Researcher: The binding site on this Bacillota toxin includes its only tryptophan, on a strand beside a helical surface. The binder is an 82-residue miniprotein.

Target: MMAESVLIMNVITDKLRGKYLLRIKTLVSSDINGEHFTMVRTKKNIDFMYEYGLSIEDVKNIILNLSTEDCFSGPENDRDLSYEGWIFKFSPMFENVKLYIKIRVESSEKSVCLSVHEFGKYDEVK

Starting binder: MREEDFRKAEAIVEHMMNFINASEEVRREVYRFMRENFKGAKSLRELFEGAARILEGYYYGSPKFRAVLEVAEEVVEELESQ

Predicted structure:
Amino acid sequence: MMAESVLIMNVITDKLRGKYLLRIKTLVSSDINGEHFTMVRTKKNIDFMYEYGLSIEDVKNIILNLSTEDCFSGPENDRDLSYEGWIFKFSPMFENVKLYIKIRVESSEKSVCLSVHEFGKYDEVK
Amino acid sequence: MREEDFRKAEAIVEHMMNFINASEEVRREVYRFMRENFKGAKSLRELFEGAARILEGYYYGSPKFRAVLEVAEEVVEELESQ
Repeated sequence: MMAESVLIMNVITDKLRGKYLLRIKTLVSSDINGEHFTMVRTKKNIDFMYEYGLSIEDVKNIILNLSTEDCFSGPENDRDLSYEGWIFKFSPMFENVKLYIKIRVESSEKSVCLSVHEFGKYDEVK
Repeated sequence: MREEDFRKAEAIVEHMMNFINASEEVRREVYRFMRENFKGAKSLRELFEGAARILEGYYYGSPKFRAVLEVAEEVVEELESQ
């Protein structure tokens, strides 16, 4: 009973993550000039892009290659109540480096990359 | 209907309530409905639709509700097609 309930929850969570990831990818692939996708220009995100020589299009491509198996957290509500959306966190491999990627899905029209950098490089709680 | 199907419906509905930040009072009403109608429901979809109707009564104007309902319905359709 309890073990069955955990397995059922895992299946449902995986299905939900798949649907939301598809929506994220649709928004990223259809984005023109930030209408459907943006990345927050935090120091951490910019430093990552500079270190690896990446453009915003490269970041989009990393996101387009995510799988549900890369998702280790979400759906979660954003702690900042002024933002509408759901938070998902991913740990994909990119050029032999494990990344930490945090994405907010704001309704059906926009997704925001809040974090993209090496996994474990920073205190993720902050 | 089977307890497994009840648990699936419950998980999907809980997802919806978490995303719209449903009040505890609304959550209790939805869970009560699901428990009371589980035995009489013909399918997961029937139980889900009843619960979703209650939530719609409280949240029909919410864009978050409309968005999460669409996703939840897709999951239900996938489960029912298995």

How does it sit?

Modeller: Its first and fourth helices lie against the target, from Ile8 across to Trp86. Every structure and outcome here is computed, so however plausible, none is a measurement.

Researcher: Does changing the binder's valine 68 to phenylalanine improve affinity?

Modeller: No, predicted affinity is about equal. Valine grazes the target's Tyr20 and Trp86, while the ring packs on its Ile12 and Leu16. The binder shifts, trading contacts elsewhere, so the starting design stays.

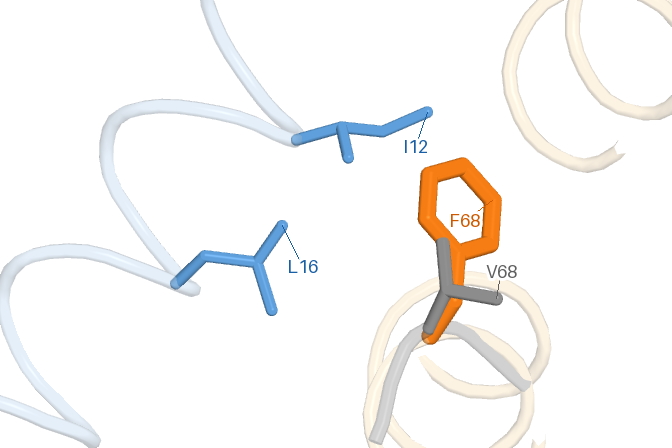
Valine 68 to phenylalanine near target Ile12 and Leu16, with the old side chain gray, the new orange and target residues blue. Throughout, dashed lines are the polar contacts of just the one model drawn; the text goes by what most predictions agree on, which may be fewer bonds.

Researcher: What's the verdict on lysine 8 to methionine?

Modeller: Indifferent, with no real change predicted. Both pack on the target's Ile8 and Ile12, suggesting that lysine's carbon chain already does the job.

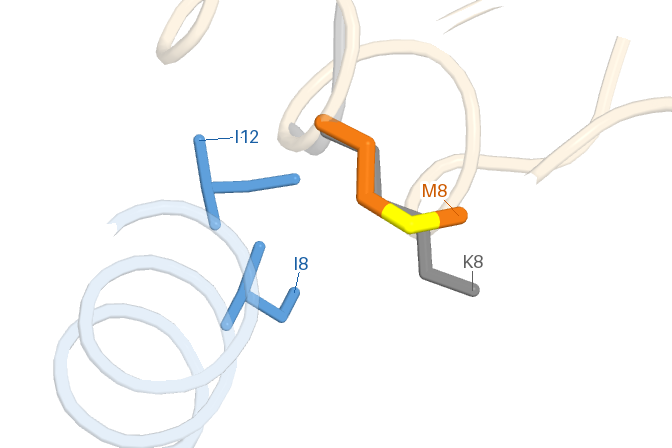
Lysine 8 to methionine beside target Ile8 and Ile12.

Researcher: Could alanine 67 to arginine, with glutamine 82 to serine, tighten the hold?

Modeller: No, the predicted hold is far looser, with no reliable placement of the binder. Alanine rests on the target's Trp86, and glutamine brushes its Lys15. Arginine may be too bulky there, but neither replacement is tested alone.

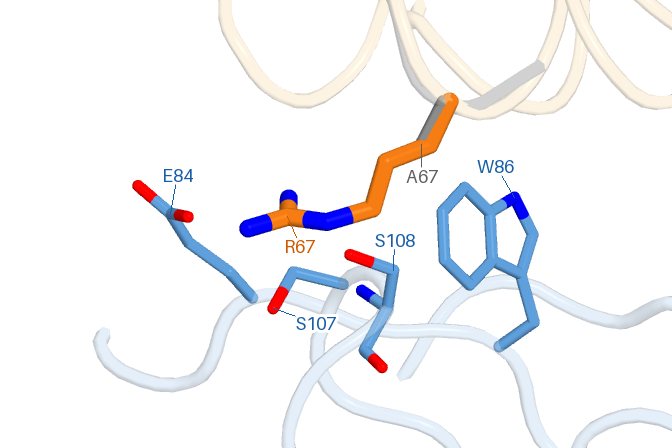
Alanine 67 to arginine near target Glu84, Trp86, Ser107 and Ser108.

Researcher: Would a mutant with asparagine 21 to leucine and proline 63 to glutamate outcompete the starting design?

Modeller: Yes, it is predicted to, and both replacements carry forward. Neither original residue touches the target consistently. Leucine, in a loop, just reaches the target's Asn77, and glutamate in the fourth helix has no lasting partner. These contacts don't explain the gain, and neither replacement can be credited alone.

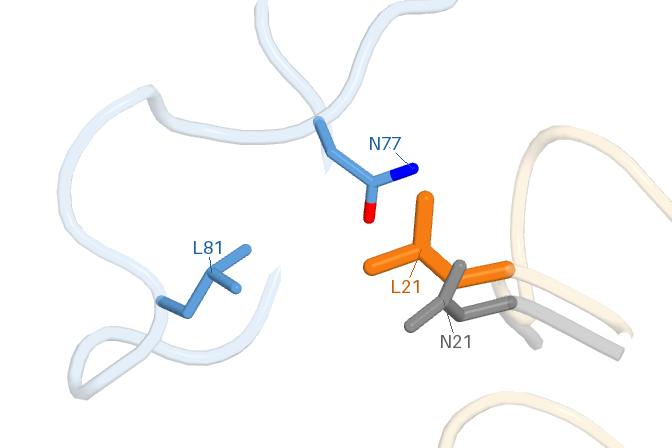
Asparagine 21 to leucine near target Asn77 and Leu81.

Researcher: Does the valine 68 to lysine mutant bind more tightly than the best design so far?

Modeller: No, less tightly, as modelled. Valine skims the target's Tyr20, whereas lysine lies against its Trp86. The binder's His15 leaves target Tyr20 and Pro75 for Thr13. A charge may be unwelcome among these rings.

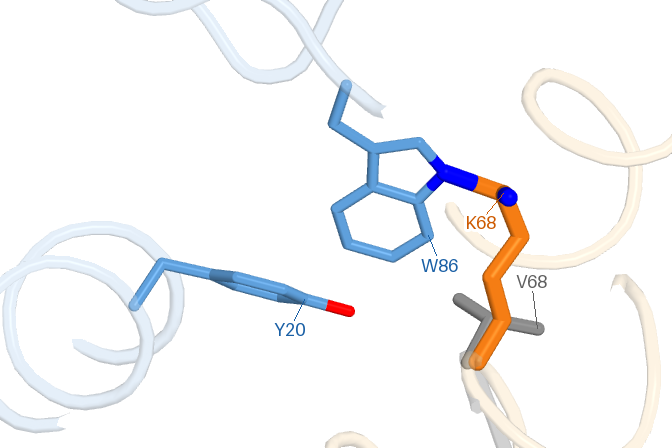
Valine 68 to lysine near target Tyr20 and Trp86.

Researcher: Does valine 68 to leucine give better affinity?

Modeller: No, computed affinity is about equal. Leucine also only skims target Tyr20, while the binder's His15 loses that tyrosine and its Asn18 loses a backbone hydrogen bond with target Asn77. The position seems to tolerate larger nonpolar side chains without profiting. Valine stays.

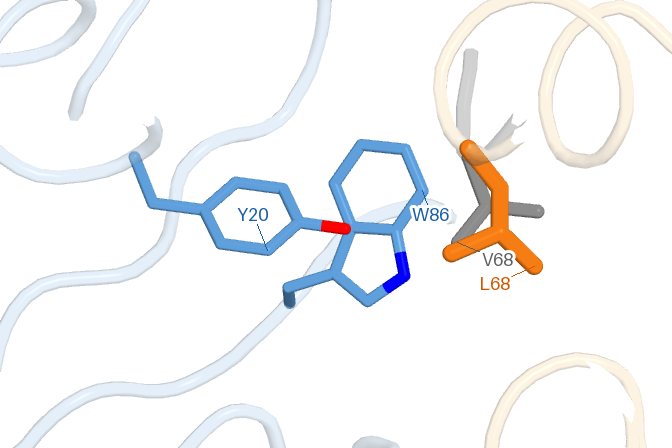
Valine 68 to leucine near target Tyr20 and Trp86.

Researcher: What's the binding verdict on glutamine 82 to threonine?

Modeller: Indifferent, by prediction. The binder's last residue gives up a faint contact with target Lys15, which probably contributes little.

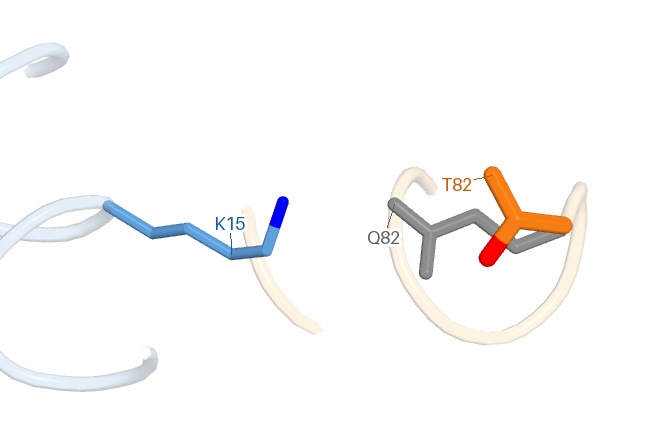
Glutamine 82 to threonine near target Lys15.

Researcher: Could glutamate 63 to lysine, with valine 71 to glutamine, give a tighter hold?

Modeller: No, a much looser one is expected, and the binding arrangement becomes uncertain. Glutamate has no regular partner, but valine packs against the target's Lys19, Tyr20 and Arg23. Disturbing that packing is a plausible cause, though the charge reversal could also matter.

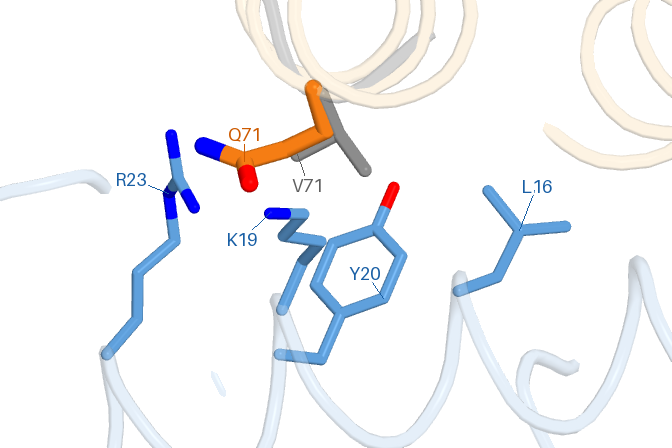
Valine 71 to glutamine near target Leu16, Lys19, Tyr20 and Arg23.

Researcher: Would isoleucine 12 to tryptophan, with leucine 21 to lysine, outcompete the best design so far?

Modeller: No, it is predicted to lose. Isoleucine packs on the target's own Ile12, while tryptophan meets its Ile8, and lysine settles against its Asn77. The binder shifts, and its Lys8 and Ala11 also leave target Ile12. The large ring may fit poorly, but the two effects can't be separated.

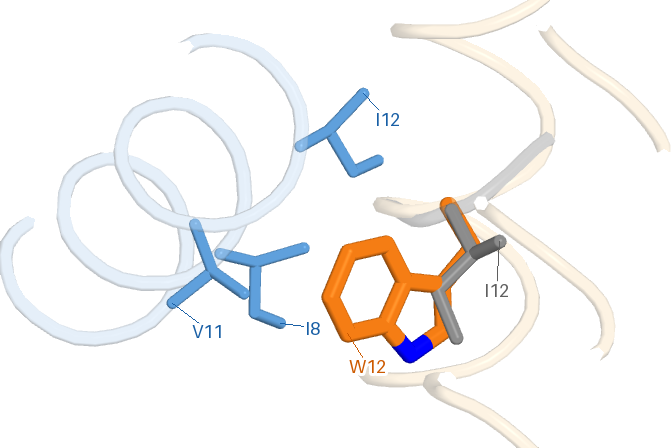
Isoleucine 12 to tryptophan near target Ile8, Val11 and Ile12.

Researcher: Does the arginine 7 to lysine mutant bind more tightly?

Modeller: No, about as tightly in the prediction. Either long, positive side chain packs on the target's Ile8. Arginine stays.

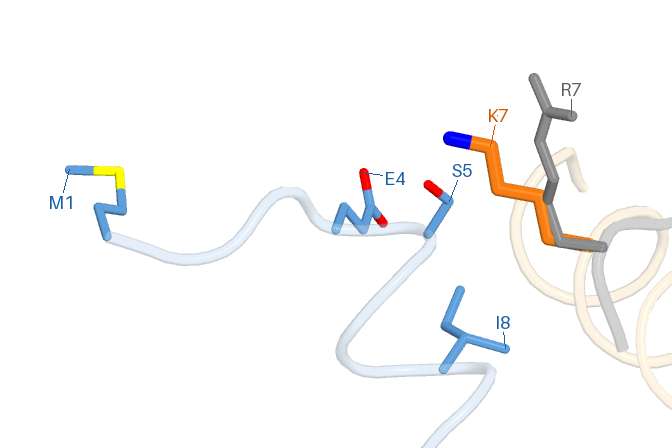
Arginine 7 to lysine near target Glu4, Ser5 and Ile8.

Researcher: Does valine 71 to aspartate improve affinity?

Modeller: No, predicted affinity is far poorer, and no convincing complex emerges. The target's Lys19 and Arg23 might look like partners for an acid, but valine packs against them and Tyr20. Aspartate probably sacrifices that packing and is costly to shield from water.

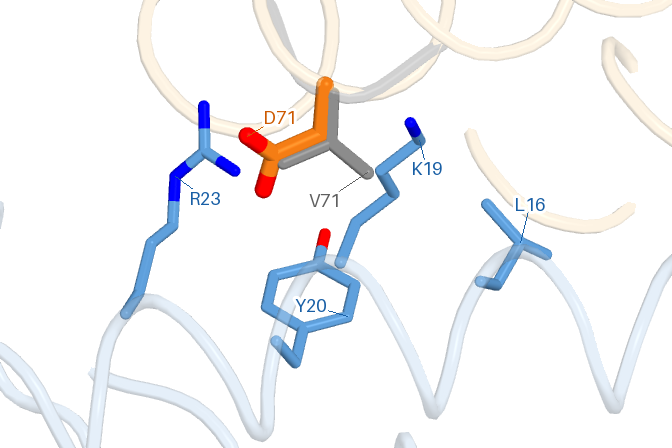
Valine 71 to aspartate near target Leu16, Lys19, Tyr20 and Arg23.

Researcher: What's the verdict on histidine 15 to tyrosine?

Modeller: Favorable, with stronger predicted binding, so tyrosine is kept. Histidine touches the target's Leu16, Tyr20 and Pro75, hydrogen bonding to Tyr20. Tyrosine packs along the target's Met9, Ile12, Thr13 and Leu16, hydrogen bonding to Thr13. A larger ring with a polar tip seems to suit this mostly nonpolar stretch. The binder also shifts, with its Lys8 reaching target Glu4 and its Phe19 reaching target Leu16.

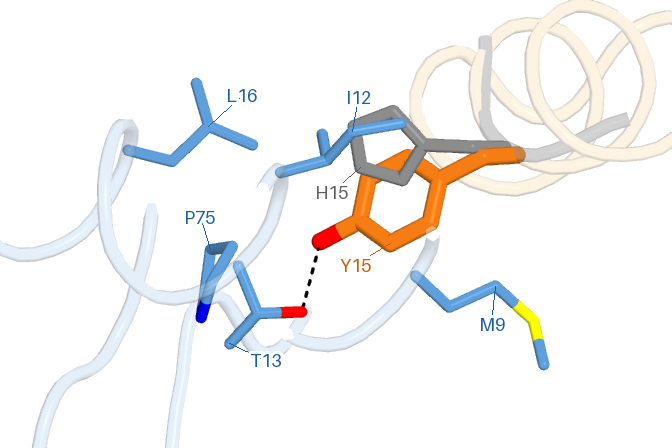
Histidine 15 to tyrosine near target Met9, Ile12, Thr13 and Leu16.

Researcher: Could valine 71 to threonine tighten the hold?

Modeller: No, the modelled hold stays similar, and valine remains. Since the shift, valine sits on the target's Ile12, Lys15 and Leu16. Threonine keeps these and adds target Lys19. Unlike aspartate or glutamine, it shares valine's branched shape, which may be why it is tolerated, although its surroundings also differ.

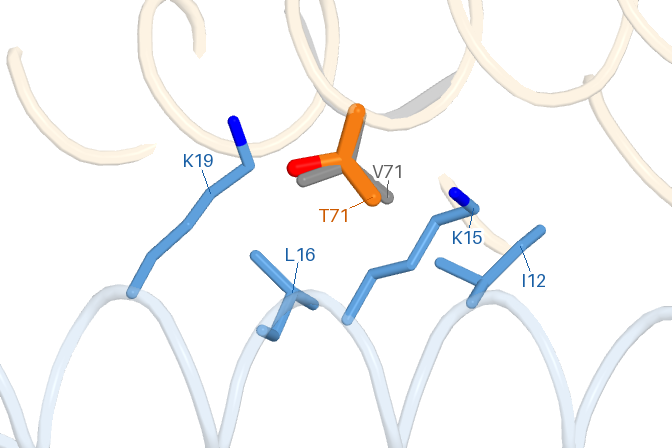
Valine 71 to threonine near target Ile12, Lys15, Leu16 and Lys19.

Researcher: Would alanine 11 to arginine outcompete the best design so far?

Modeller: Probably not, as the predictions look evenly matched. Both pack on target Ser5. Arginine adds a hydrogen bond to it, but the binder's Tyr15 loses target Leu16, perhaps cancelling any benefit.

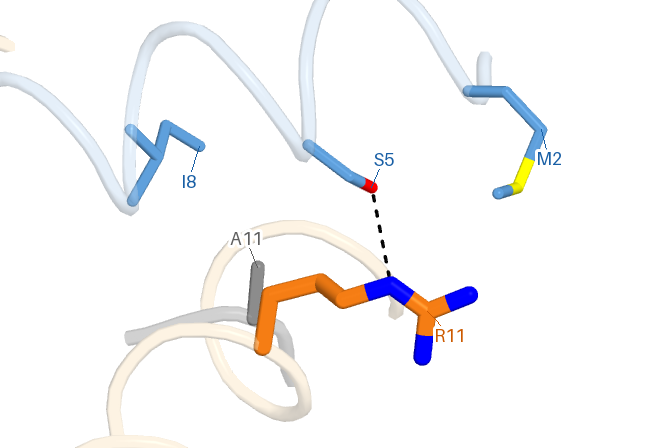
Alanine 11 to arginine near target Met2, Ser5 and Ile8.

Researcher: Does the glutamate 70 to methionine mutant bind more tightly?

Modeller: No, it is expected to bind about as tightly. A salt bridge with target Lys19 becomes a glancing contact, so that pairing seems dispensable. Glutamate stays.

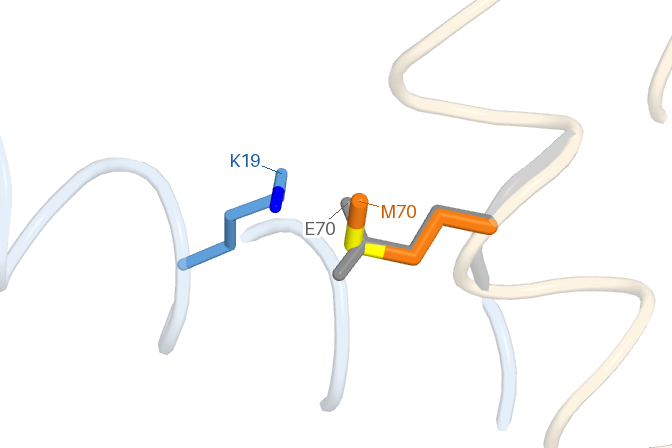
Glutamate 70 to methionine beside target Lys19.

Researcher: Does the binder's phenylalanine 19 to lysine give better affinity?

Modeller: Yes, predicted affinity is better, and lysine is kept. Phenylalanine packs on the target's Leu16, Pro75 and Trp86. Lysine loses Leu16 but keeps the other packing, hydrogen bonds to Pro75's backbone, and makes backbone hydrogen bonds with target Asn77 and Trp86. A carbon chain with a polar end probably suits this border between rings and exposed backbone. The binder's Glu63 and Val75 also gain target Ser107 and Ile12, respectively.

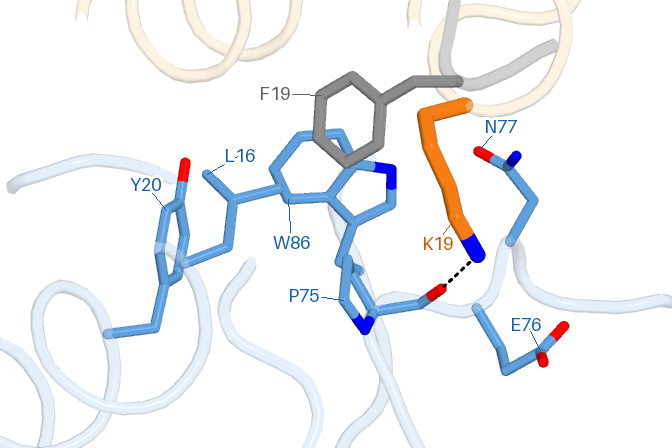
Phenylalanine 19 to lysine near target Leu16, Pro75, Asn77 and Trp86.

Researcher: Which design is best overall?

Modeller: That mutant, carrying Tyr15, Lys19, Leu21 and Glu63. It is predicted to bind far better than the start, with a confidently modelled interface.

Final binder: MREEDFRKAEAIVEYMMNKILASEEVRREVYRFMRENFKGAKSLRELFEGAARILEGYYYGSEKFRAVLEVAEEVVEELESQ

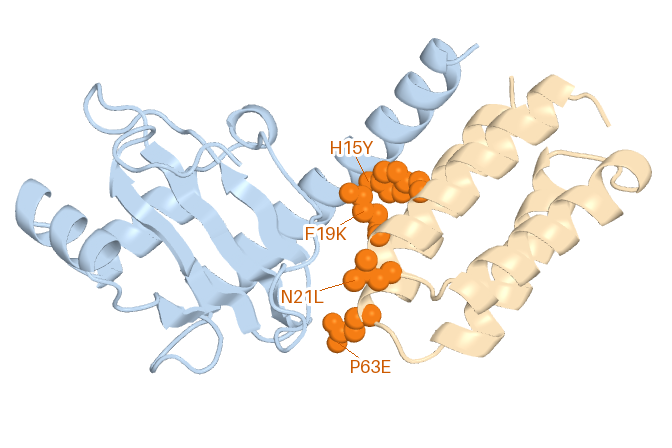
The final complex, with the target pale blue, the binder pale orange and side chains that differ from the start as orange spheres.

Researcher: What does this target want from a binder?

Modeller: The predictions favor covering the target's helical face around Ile8, Met9, Ile12 and Leu16. The binder does this with Ile12, Val75, a compact branched residue at 71, and Tyr15, which also hydrogen bonds to target Thr13. Beside the target's Pro75 and Trp86, they favor lysine at binder position 19, for both packing and hydrogen bonding.

Leu21 and Glu63 are supported only as a pair. In the final model, leucine packs on target Asn77 and glutamate pairs with target Arg23. The binder's Glu74 and Glu78 pair with target Lys15, though neither is tested.

The predictions argue against aspartate at binder position 71 and lysine at 68. Glutamine at 71, arginine at 67 and tryptophan at 12 are also suspect, but each appears only alongside another replacement.